# Reading a Helical Binder on Hypoxanthine Phosphoribosyltransferase

## The surface being covered

The target is hypoxanthine phosphoribosyltransferase, an enzyme that salvages purine bases; the chain used here may be one domain of it. The surface the binder covers centers on one face of a target helix, where P113, M114 and L117 form a greasy strip with H110 at one end and K116 and R118 close by. Beside the strip lie L79, T77 and Y69 from loops, and the strand residues V80, K81 and I82. Charge sits around the edges: D85 and D89 are acidic, while R118 and R119 are basic.

Target sequence: MNNDIAKVLISEEQLQAKVAELGAQISRDYEGKDLLLVSILKGSVVFMADLMRAITEPCSIDFMVVSSYGGANTTSTGLVKIVKDLDQDLSGKDVLIVEDILDTGVTLSHLVPMLKLRRPNSVRLCTILSKPSRRKVDIEPDYCGFEVPDEFVVGYGLDYDEKYRNLPYVGVLKPEVYSK

The binder is a 72-residue bundle of three helices. Helix 3 supplies most of the contacts, including Y58, Q61, I62, I65, L66 and R68. Helix 2 adds I35 and W42, and the loop between helices 1 and 2 places M29 and I32 against L117.

Starting binder sequence: GMSEEEKKKRRKELIKIAEEYIEEAKKYMPQIEEIYELLKIWLAQFKTVEELEDYVEYLKQILEILKRVAAQ

Co-folded model of the target and the binder:
């Protein structure tokens, strides 16, 4: 609901323009390559859908579902458990990971080796959002839409408690919604 | 819950299991020494029983992936 949003950080129009720009860059860089877009559900679903339609080279898509290990004091490790794995063989493919946001990077730092073991030709990272202030590991996107401040962002697939994913923009959630 | 002595014993056991899985994984990835070194570095970083149990499960997934790739 828009009433829960303190401010709009990135408008729908800004997102559309950036996705077109990223799609064009990726199309040029991957011309003639066997491009496979890989996303982790669910947050990336909106960005992946828009990005793949902005890519003019042949490409395939695939998805993973991952979870963390451990319980309520969930792991400081960021290790990933694969709940639903990729359907496709990655051998020789040029893999582009498509994510909604890169903040700490810890989860991706554990996932990337698991993909590399499958002998792809390359593994690169595309994110629509980045929070560099939150980074805990030496990982950066090869393609990045927007850097955002250390605020609670929702929309364009990003959620709070499974809400707000359908907002067509990226907004800052009001503190009273997530802080009690 | 586990006593502190039981936790210490369990940690030693889990570290040994993780080391064995890492060495087994190396058999399947002679060309990926970079990842082997990362697995050893991460083992040194995980301290609690809970962290080490999670890491052992992660290593099992690594082995499953490697065995699948080798069978292709």
């Amino acid at each position: 609901m828009n009433n829960d949003i303190a401010k709009v950080l990135i408008s729908e129009e800004q997102l559309q323009a950036k996705v077109a720009e990223l799609g064009a860059q990726i199309s040029r860089d991957y011309e003639g390559k066997d491009l496979l877009l890989v996303s982790i559900l669910k947050g990336s679903v909106v960005f992946m859908a828009d990005l793949m339609r902005a890519i003019t080279e042949p490409c395939s898509i695939d998805f993973m579902v991952v979870s963390s290990y451990g319980g309520a004091n969930t792991t400081s490790t960021g290790l990933v458990k694969i709940v639903k794995d990729l359907d496709q063989d990655l051998s020789g493919k040029d893999v582009l990971i498509v994510e909604d946001i890169l903040d700490t990077g810890v989860t991706l730092s554990h996932l990337v080796p698991m993909l590399k073991l499958r002998r792809p030709n390359s593994v690169r990272l595309c994110t629509i959002l980045s929070k560099p202030s939150r980074r805990k590991v030496d990982i950066e996107p090869d393609y990045c839409g927007f850097e955002v401040p250390d605020e609670f962002v929702v929309g364009y697939g990003l959620d709070y408690d499974e809400k707000y994913r359908n907002l067509p923009y990226v907004g800052v959630l009001k503190p009273e919604v997530y802080s009690k | 819950g586990m006593s502190e002595e039981e936790k210490k014993k369990r940690r030693k056991e889990l570290i040994k299991i993780a080391e064995e899985y890492i060495e087994e994984a190396k058999k399947y990835m002679p060309q990926i020494e970079e990842i082997y070194e990362l697995l050893k570095i991460w083992l040194a970083q995980f301290k609690t029983v809970e962290e080490l149990e999670d890491y052992v499960e992660y290593l099992k997934q690594i082995l499953e992936i490697l065995k699948r790739v080798a069978a292709q």

Every structure here is computed, and the effect of each sequence change is likewise inferred from how a structure prediction model rates the interface, not measured in an experiment.

## Position 46 and the C-terminal tail

The first candidate carries one mutation, F to Y at position 46, in the loop before helix 3. It is computed to be neutral, so the starting design stays the current lead. F46 lies against the target's T77 and L79. Y46 keeps those contacts and adds a hydrogen bond to H110. The aromatic ring appears to do most of the work in either version, with the extra polar contact bringing no visible gain.

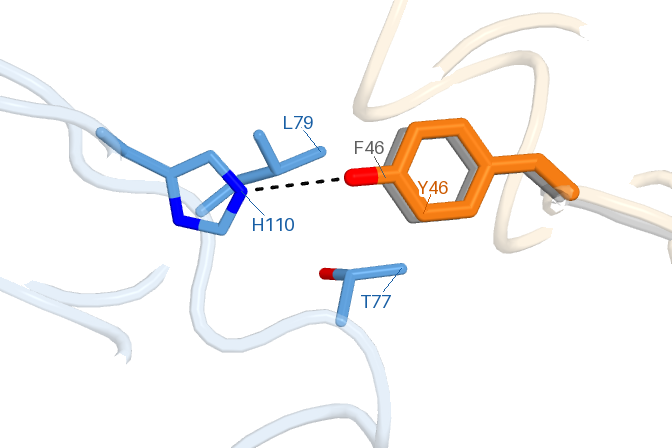
F to Y at position 46, with the old side chain in gray, the new one in orange and the target's T77, L79 and H110 in blue. These views use one predicted model apiece and draw its polar contacts as dashes; the description keeps to bonds found in a majority of the models.

The next candidate has Q to R at position 72, the last residue of the binder. The modelled interaction is essentially unchanged, and the lead stays as it was. Q72 only grazes the target's D89, whereas R72 forms a salt bridge with it. The opposite charges suit each other, yet the new contact brings no predicted benefit. One plausible reason is that a long side chain at the chain's end is too mobile to contribute much.

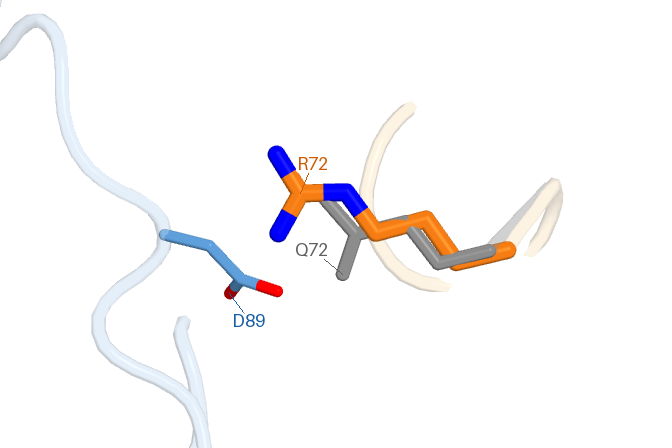
Q to R at position 72, beside the target's D89.

## The loop facing L117

Two mutations come together in this candidate: I to F at position 32, in the loop between helices 1 and 2, and E to Q at position 50, near the start of helix 3. The pair is predicted to improve binding by a large margin and becomes the current lead. I32 touches only the target's L117, while F32 reaches K116, L117 and R119. M29, unchanged, also gains contact with R119. At position 50, a slight touch on N73 disappears. The broader aromatic surface of F32 is a likely contributor, but the two mutations are not separated here.

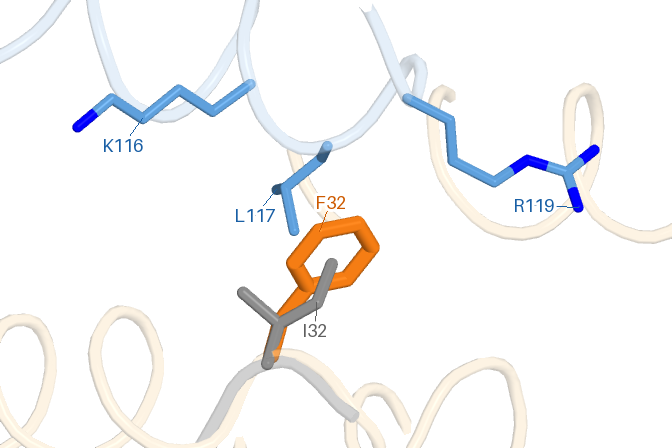
I to F at position 32, with the target's K116, L117 and R119.

Three mutations follow: F to Y at position 32, Y to F at position 36 in helix 2, and E to S at position 51 in helix 3. Together they are expected to hurt, and the lead is kept. Y32 retains L117 but loses K116 and R119. F36 grazes L117 just as Y36 does. S51, shorter than E51, has only light contact with T77 and L79, though I35 gains contact with K116. The lost contacts at positions 32 and 51 both fit the weaker prediction, and nothing here divides the blame.

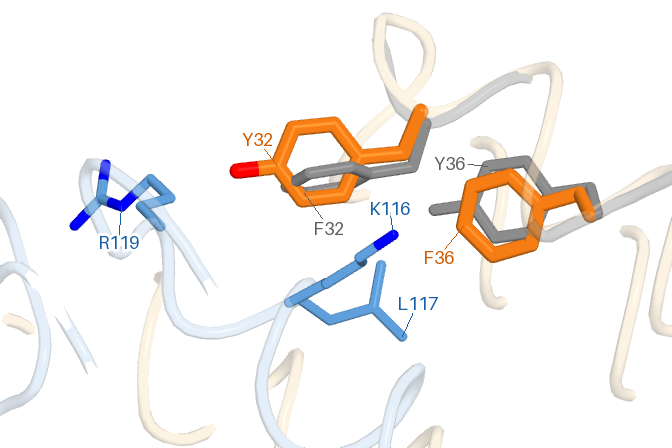
F to Y at position 32 and Y to F at position 36, near the target's K116, L117 and R119.

## Across the loops and helix 3

This candidate combines F to L at position 46, E to D at position 57 and R to W at position 68, the last two in helix 3. The modelled interaction gets much weaker, so the lead is unchanged. L46 loses the ring of F46 and keeps only a faint touch on the target's T77. D57 still meets Y69 and gains a hydrogen bond to it. W68 cannot replace the salt bridge between R68 and D85, and rests against D89 instead. The losses at 46 and 68 are the likelier sources of harm, though the candidate cannot tell them apart.

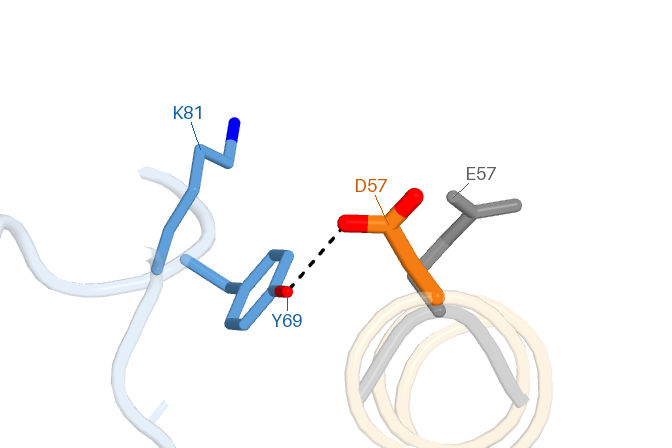
E to D at position 57, close to the target's Y69 and K81.

The next three mutations are M to E at position 29, F to Y at position 46 and Y to F at position 55 in helix 3. As a set they are computed to be neutral, and the lead stays in place. E29 replaces the contact between M29 and R119 with a salt bridge to the same target residue. Y46 keeps T77 but not L79, and F55 still covers L79. W42 loses its contact with P113. Gains and losses may simply offset each other; the contacts do not settle it.

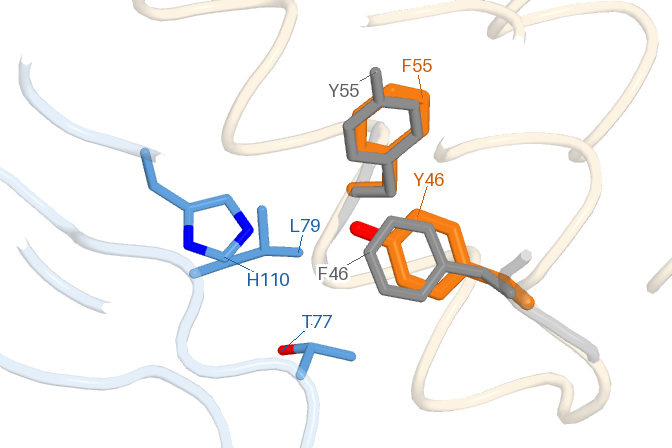
F to Y at position 46 and Y to F at position 55, near the target's T77, L79 and H110.

## The loop beside R119

Here the mutations are K to S at position 27, at the end of helix 1, M to L at position 29 and Q to E at position 31, both in the following loop. The combination is predicted to improve binding, and all three mutations join the current lead. Position 27 has no lasting target contact before or after. L29 touches L117 and R119 only lightly, less firmly than M29 held R119. E31, by contrast, forms a salt bridge with R119 where Q31 merely grazed it. That pairing of opposite charges is the clearest gain, although the improvement belongs to the set.

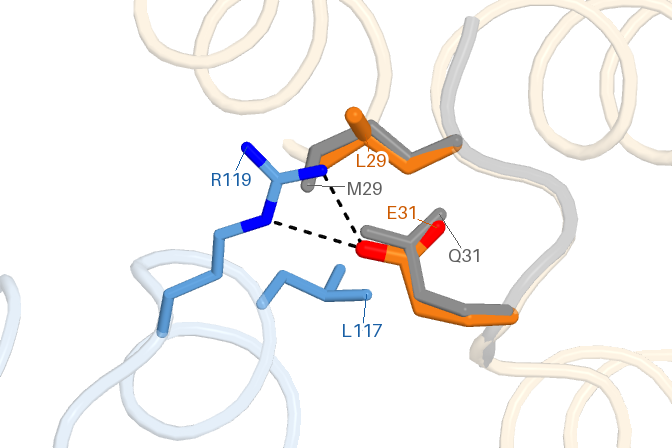
M to L at position 29 and Q to E at position 31, with the target's L117 and R119.

## From Y58 to the basic corner

A single mutation comes next, Y to F at position 58, in the middle of helix 3. It is predicted to impair binding, so Y58 stays in the lead. Y58 lies against the target's L79, H110 and M114, and its side chain hydrogen-bonds to the backbone of H110. F58 keeps L79 and M114 and touches Y69, but loses H110 altogether. The two side chains differ only by a hydroxyl group, so the missing hydrogen bond is the natural suspect.

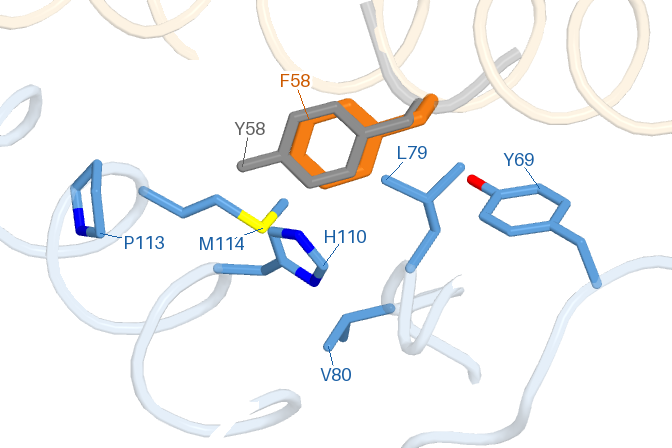
Y to F at position 58, among the target's L79, H110 and M114.

This candidate carries L to P at position 29, E to Q at position 31 and V to A at position 69, near the end of helix 3. The modelled interaction gets far weaker, and the lead does not change. P29 keeps only a light touch on R119, and Q31, having no charge, gives up the salt bridge with that residue. A69 loses the side-chain contacts V69 made with R118 and R119, though its backbone hydrogen-bonds to R119. F32 also loses R119, while I65 gains L117. Weaker contact around R119 is the common thread, with no single mutation identified as the cause.

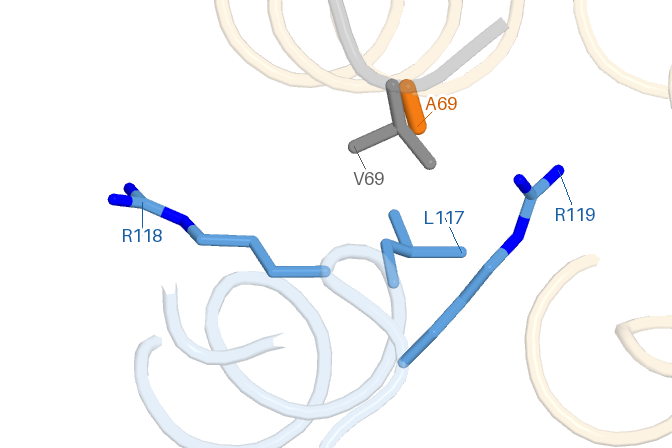
V to A at position 69, beside the target's L117, R118 and R119.

Y to F at position 58 returns, now alongside R to E at position 68. The pair is computed to be unfavorable, and the lead is retained. This time F58 keeps its contacts with L79, H110 and M114, but the hydrogen bond to the H110 backbone is again gone. E68 has no lasting target contact; its negative charge cannot pair with the acidic D85 as R68 does. Since F58 also weakens the prediction by itself, the cost of E68 remains unclear.

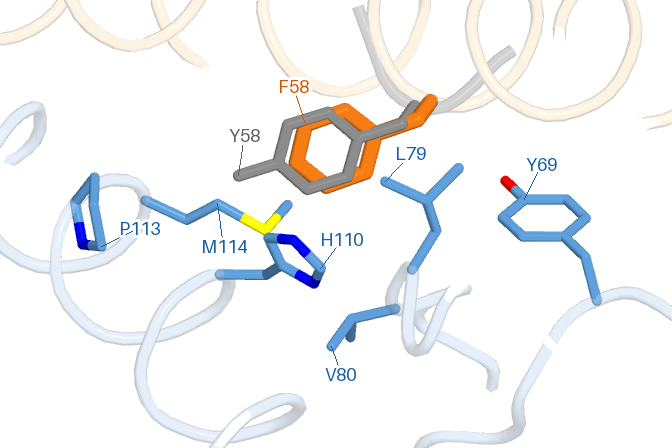
Y to F at position 58 in the paired candidate, near the target's L79, H110 and M114.

## The middle of helix 3

The mutation here is L to A at position 66. It is expected to help, and A66 enters the current lead. L66 rests against the target's L117, whereas the much smaller A66 does not reach the target. In the same model, L29 now makes firm contact with L117. A large side chain is evidently not needed at position 66 in this prediction, but the contacts alone do not fully explain why losing one brings a gain.

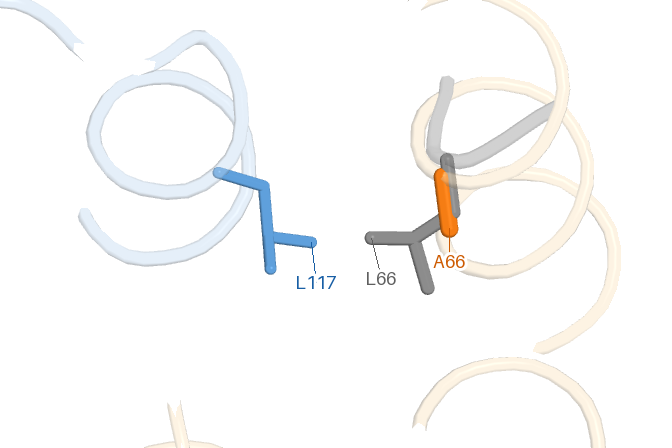
L to A at position 66, facing the target's L117.

Position 58 is tested again, this time with Y to L. The change is computed to be strongly unfavorable, and Y58 is kept. In the current lead Y58 touches L79, V80, H110 and M114 and holds its hydrogen bond to the H110 backbone. L58 retains only M114. Nearby, Q61 loses its hydrogen bond to the V80 backbone and its contact with M114, though it gains I82, and I62 loses L117. Leucine is greasy but has neither the ring nor the hydroxyl, which fits a larger predicted loss than phenylalanine gives.

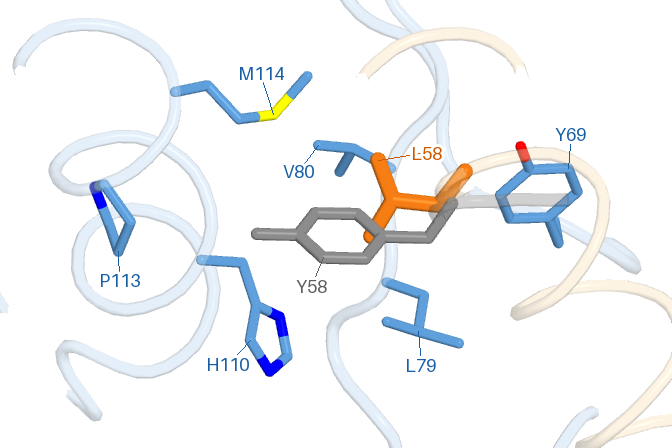
Y to L at position 58, with the target's L79, V80, H110 and M114.

## The flanks of the interface

One mutation is made in this candidate, D to H at position 54 in helix 3. It is predicted to leave binding about where it was, and D54 remains in the lead. Both side chains lie against the target's Y69. The contact survives a change from an acidic side chain to an aromatic one, which suggests that this spot is tolerant.

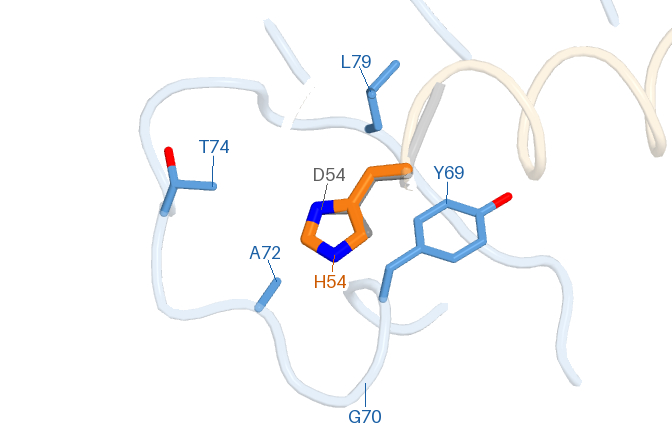
D to H at position 54, near the target's Y69 and its neighboring loop.

The following candidate joins Y to K at position 36 and R to K at position 68. The modelled interaction becomes much weaker, and neither mutation is adopted. Y36 only grazes L117, and K36 has no steady contact. K68 keeps a positive charge yet loses the salt bridge that R68 makes with D85. Charge alone may therefore not be enough at position 68, but the share of the loss due to K36 is unknown.

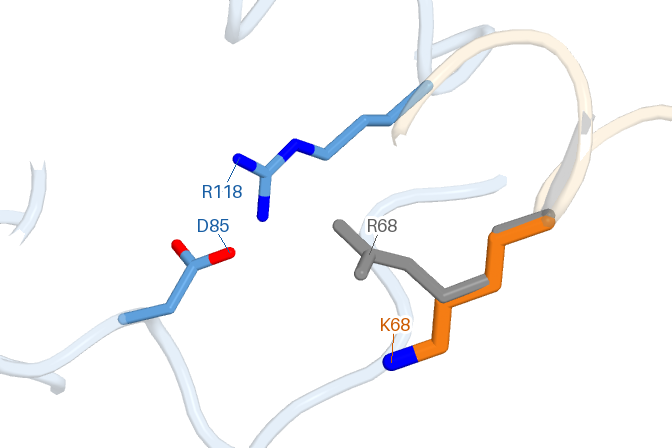
R to K at position 68, between the target's D85 and R118.

Next come K to E at position 8, in helix 1, and Q to E at position 50. Together they are computed to be neutral, leaving the lead as it was. Neither position has a lasting target contact before or after the change. Side chains that do not engage the target would be expected to matter little, even when their charge changes.

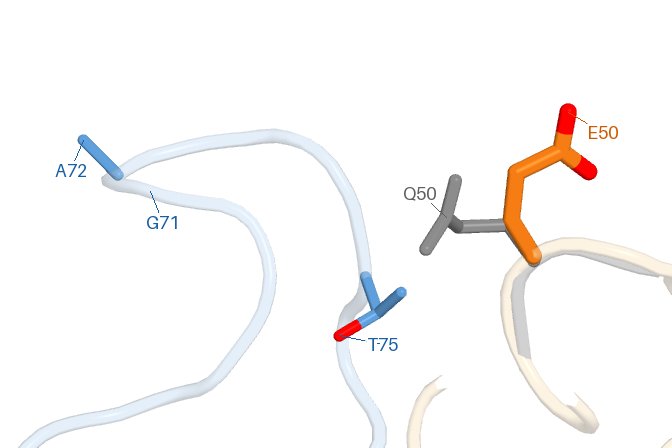
Q to E at position 50 in the paired candidate, near the target's G71, A72 and T75.

Q to E at position 50 is then tried alone. The modelled interaction again holds steady, and Q50 stays in the lead. E50 now brushes the target's T75, where Q50 has no steady contact. So slight a touch would not be expected to shift the balance, and the result agrees with the previous pair.

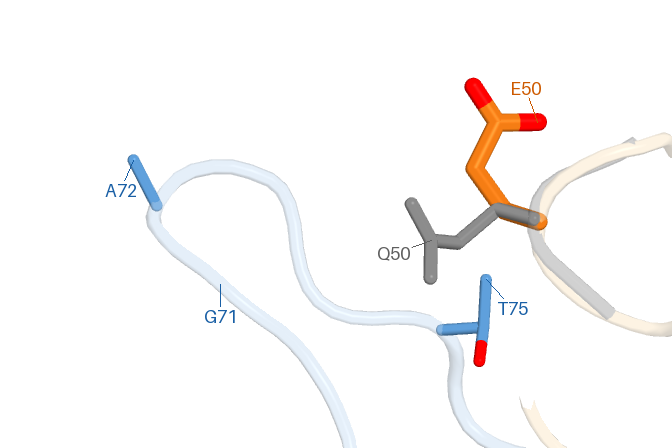
Q to E at position 50 as a single mutation, close to the target's T75.

## The charged ends of the site

This candidate pairs Q to M at position 50 with I to Y at position 65, in helix 3. The two are predicted to impair binding severely, and the lead is unchanged. M50 gains contact with the target's T74. I65 lies against M114, L117 and R118; Y65 keeps M114 and R118, adds I82 and a hydrogen bond to D85, but loses L117. Meanwhile R68 loses its salt bridge with D85. The larger, polar side chain may displace R68 from its partner, though M50 could also contribute.

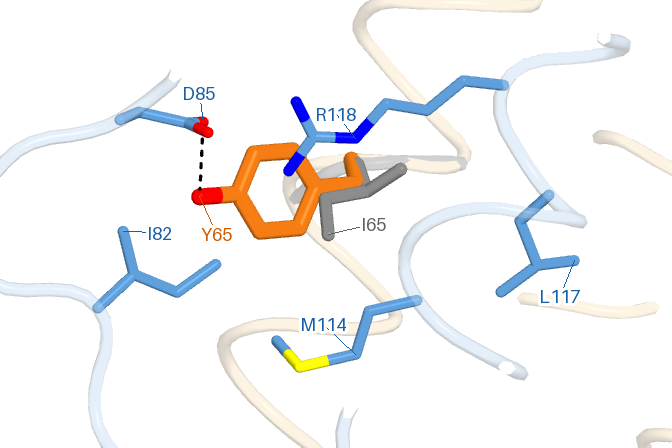
I to Y at position 65, among the target's D85, M114, L117 and R118.

The mutations now are E to W at position 31 and F to H at position 46. Their combination is expected to hurt badly, and neither is carried forward. W31 loses the salt bridge with R119 and only skims that residue. H46 loses T77 and barely reaches L79, and F32 no longer touches R119. Removing the negative charge at 31 and the greasy ring at 46 are both reasonable explanations, and they cannot be separated.

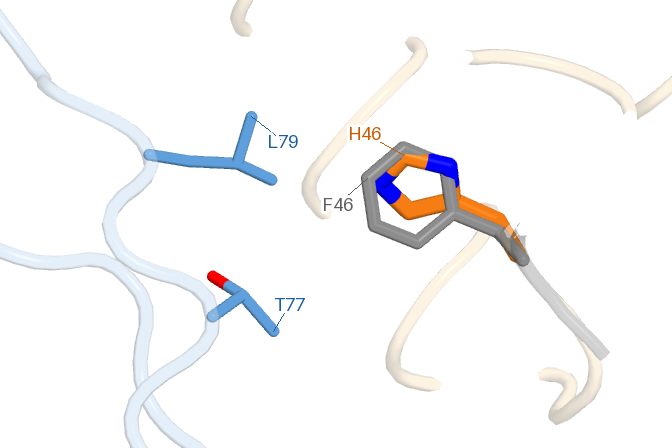
F to H at position 46, with the target's T77 and L79.

## The design that emerges

The best design overall is the lead established by L to A at position 66. Relative to the start, it carries S27, L29, E31, F32, Q50 and A66. It is predicted to be far better than the starting design, and the model places its interface with confidence. Whether it binds in reality is unknown.

Final binder sequence: GMSEEEKKKRRKELIKIAEEYIEEAKSYLPEFEEIYELLKIWLAQFKTVQELEDYVEYLKQILEIAKRVAAQ

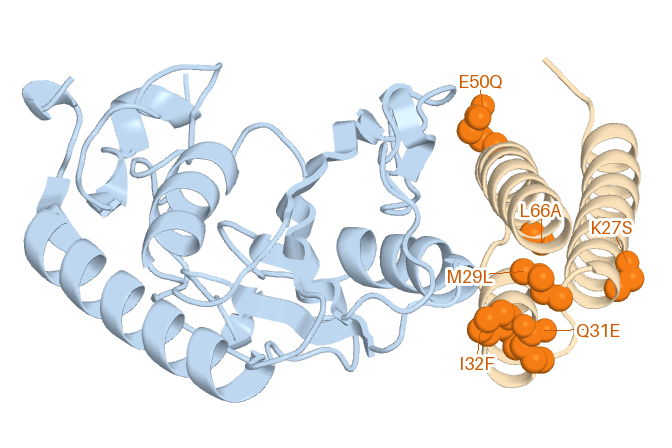
The whole final complex, with the target in pale blue, the binder in pale orange and the side chains that differ from the start shown as orange spheres.

## What this target wants from a binder

The predictions favor a greasy core laid along P113, M114 and L117, supplied by I35, I62 and I65, with L29 and F32 closing over L117 from the loop. Phenylalanine at position 32 arrives with a large predicted gain, and tyrosine there falls within a weaker set, so an aromatic, nonpolar side chain looks suitable, though neither test isolates it. Position 66 needs no bulk: alanine alone is predicted to be better than leucine.

The best-supported requirement is tyrosine at position 58. Phenylalanine alone weakens the prediction and leucine weakens it much more, so both the ring and the hydrogen bond to the H110 backbone seem worth keeping. At position 46, phenylalanine and tyrosine appear interchangeable against T77 and L79, while leucine and histidine occur only in much weaker combinations.

Charge should match its partner. A glutamate at position 31 suits R119, and an arginine at position 68 suits D85; tryptophan, glutamate and lysine at 68 all lose that salt bridge, always in weaker candidates but never as lone mutations. An added salt bridge is no guarantee of gain, as R72 shows. Positions 50 and 54 tolerate the polar changes tried there, which makes them better places for adjusting other properties than for seeking affinity. What the predictions advise against is disturbing Y58, or giving up the contacts around L117, R119 and D85 without replacing them.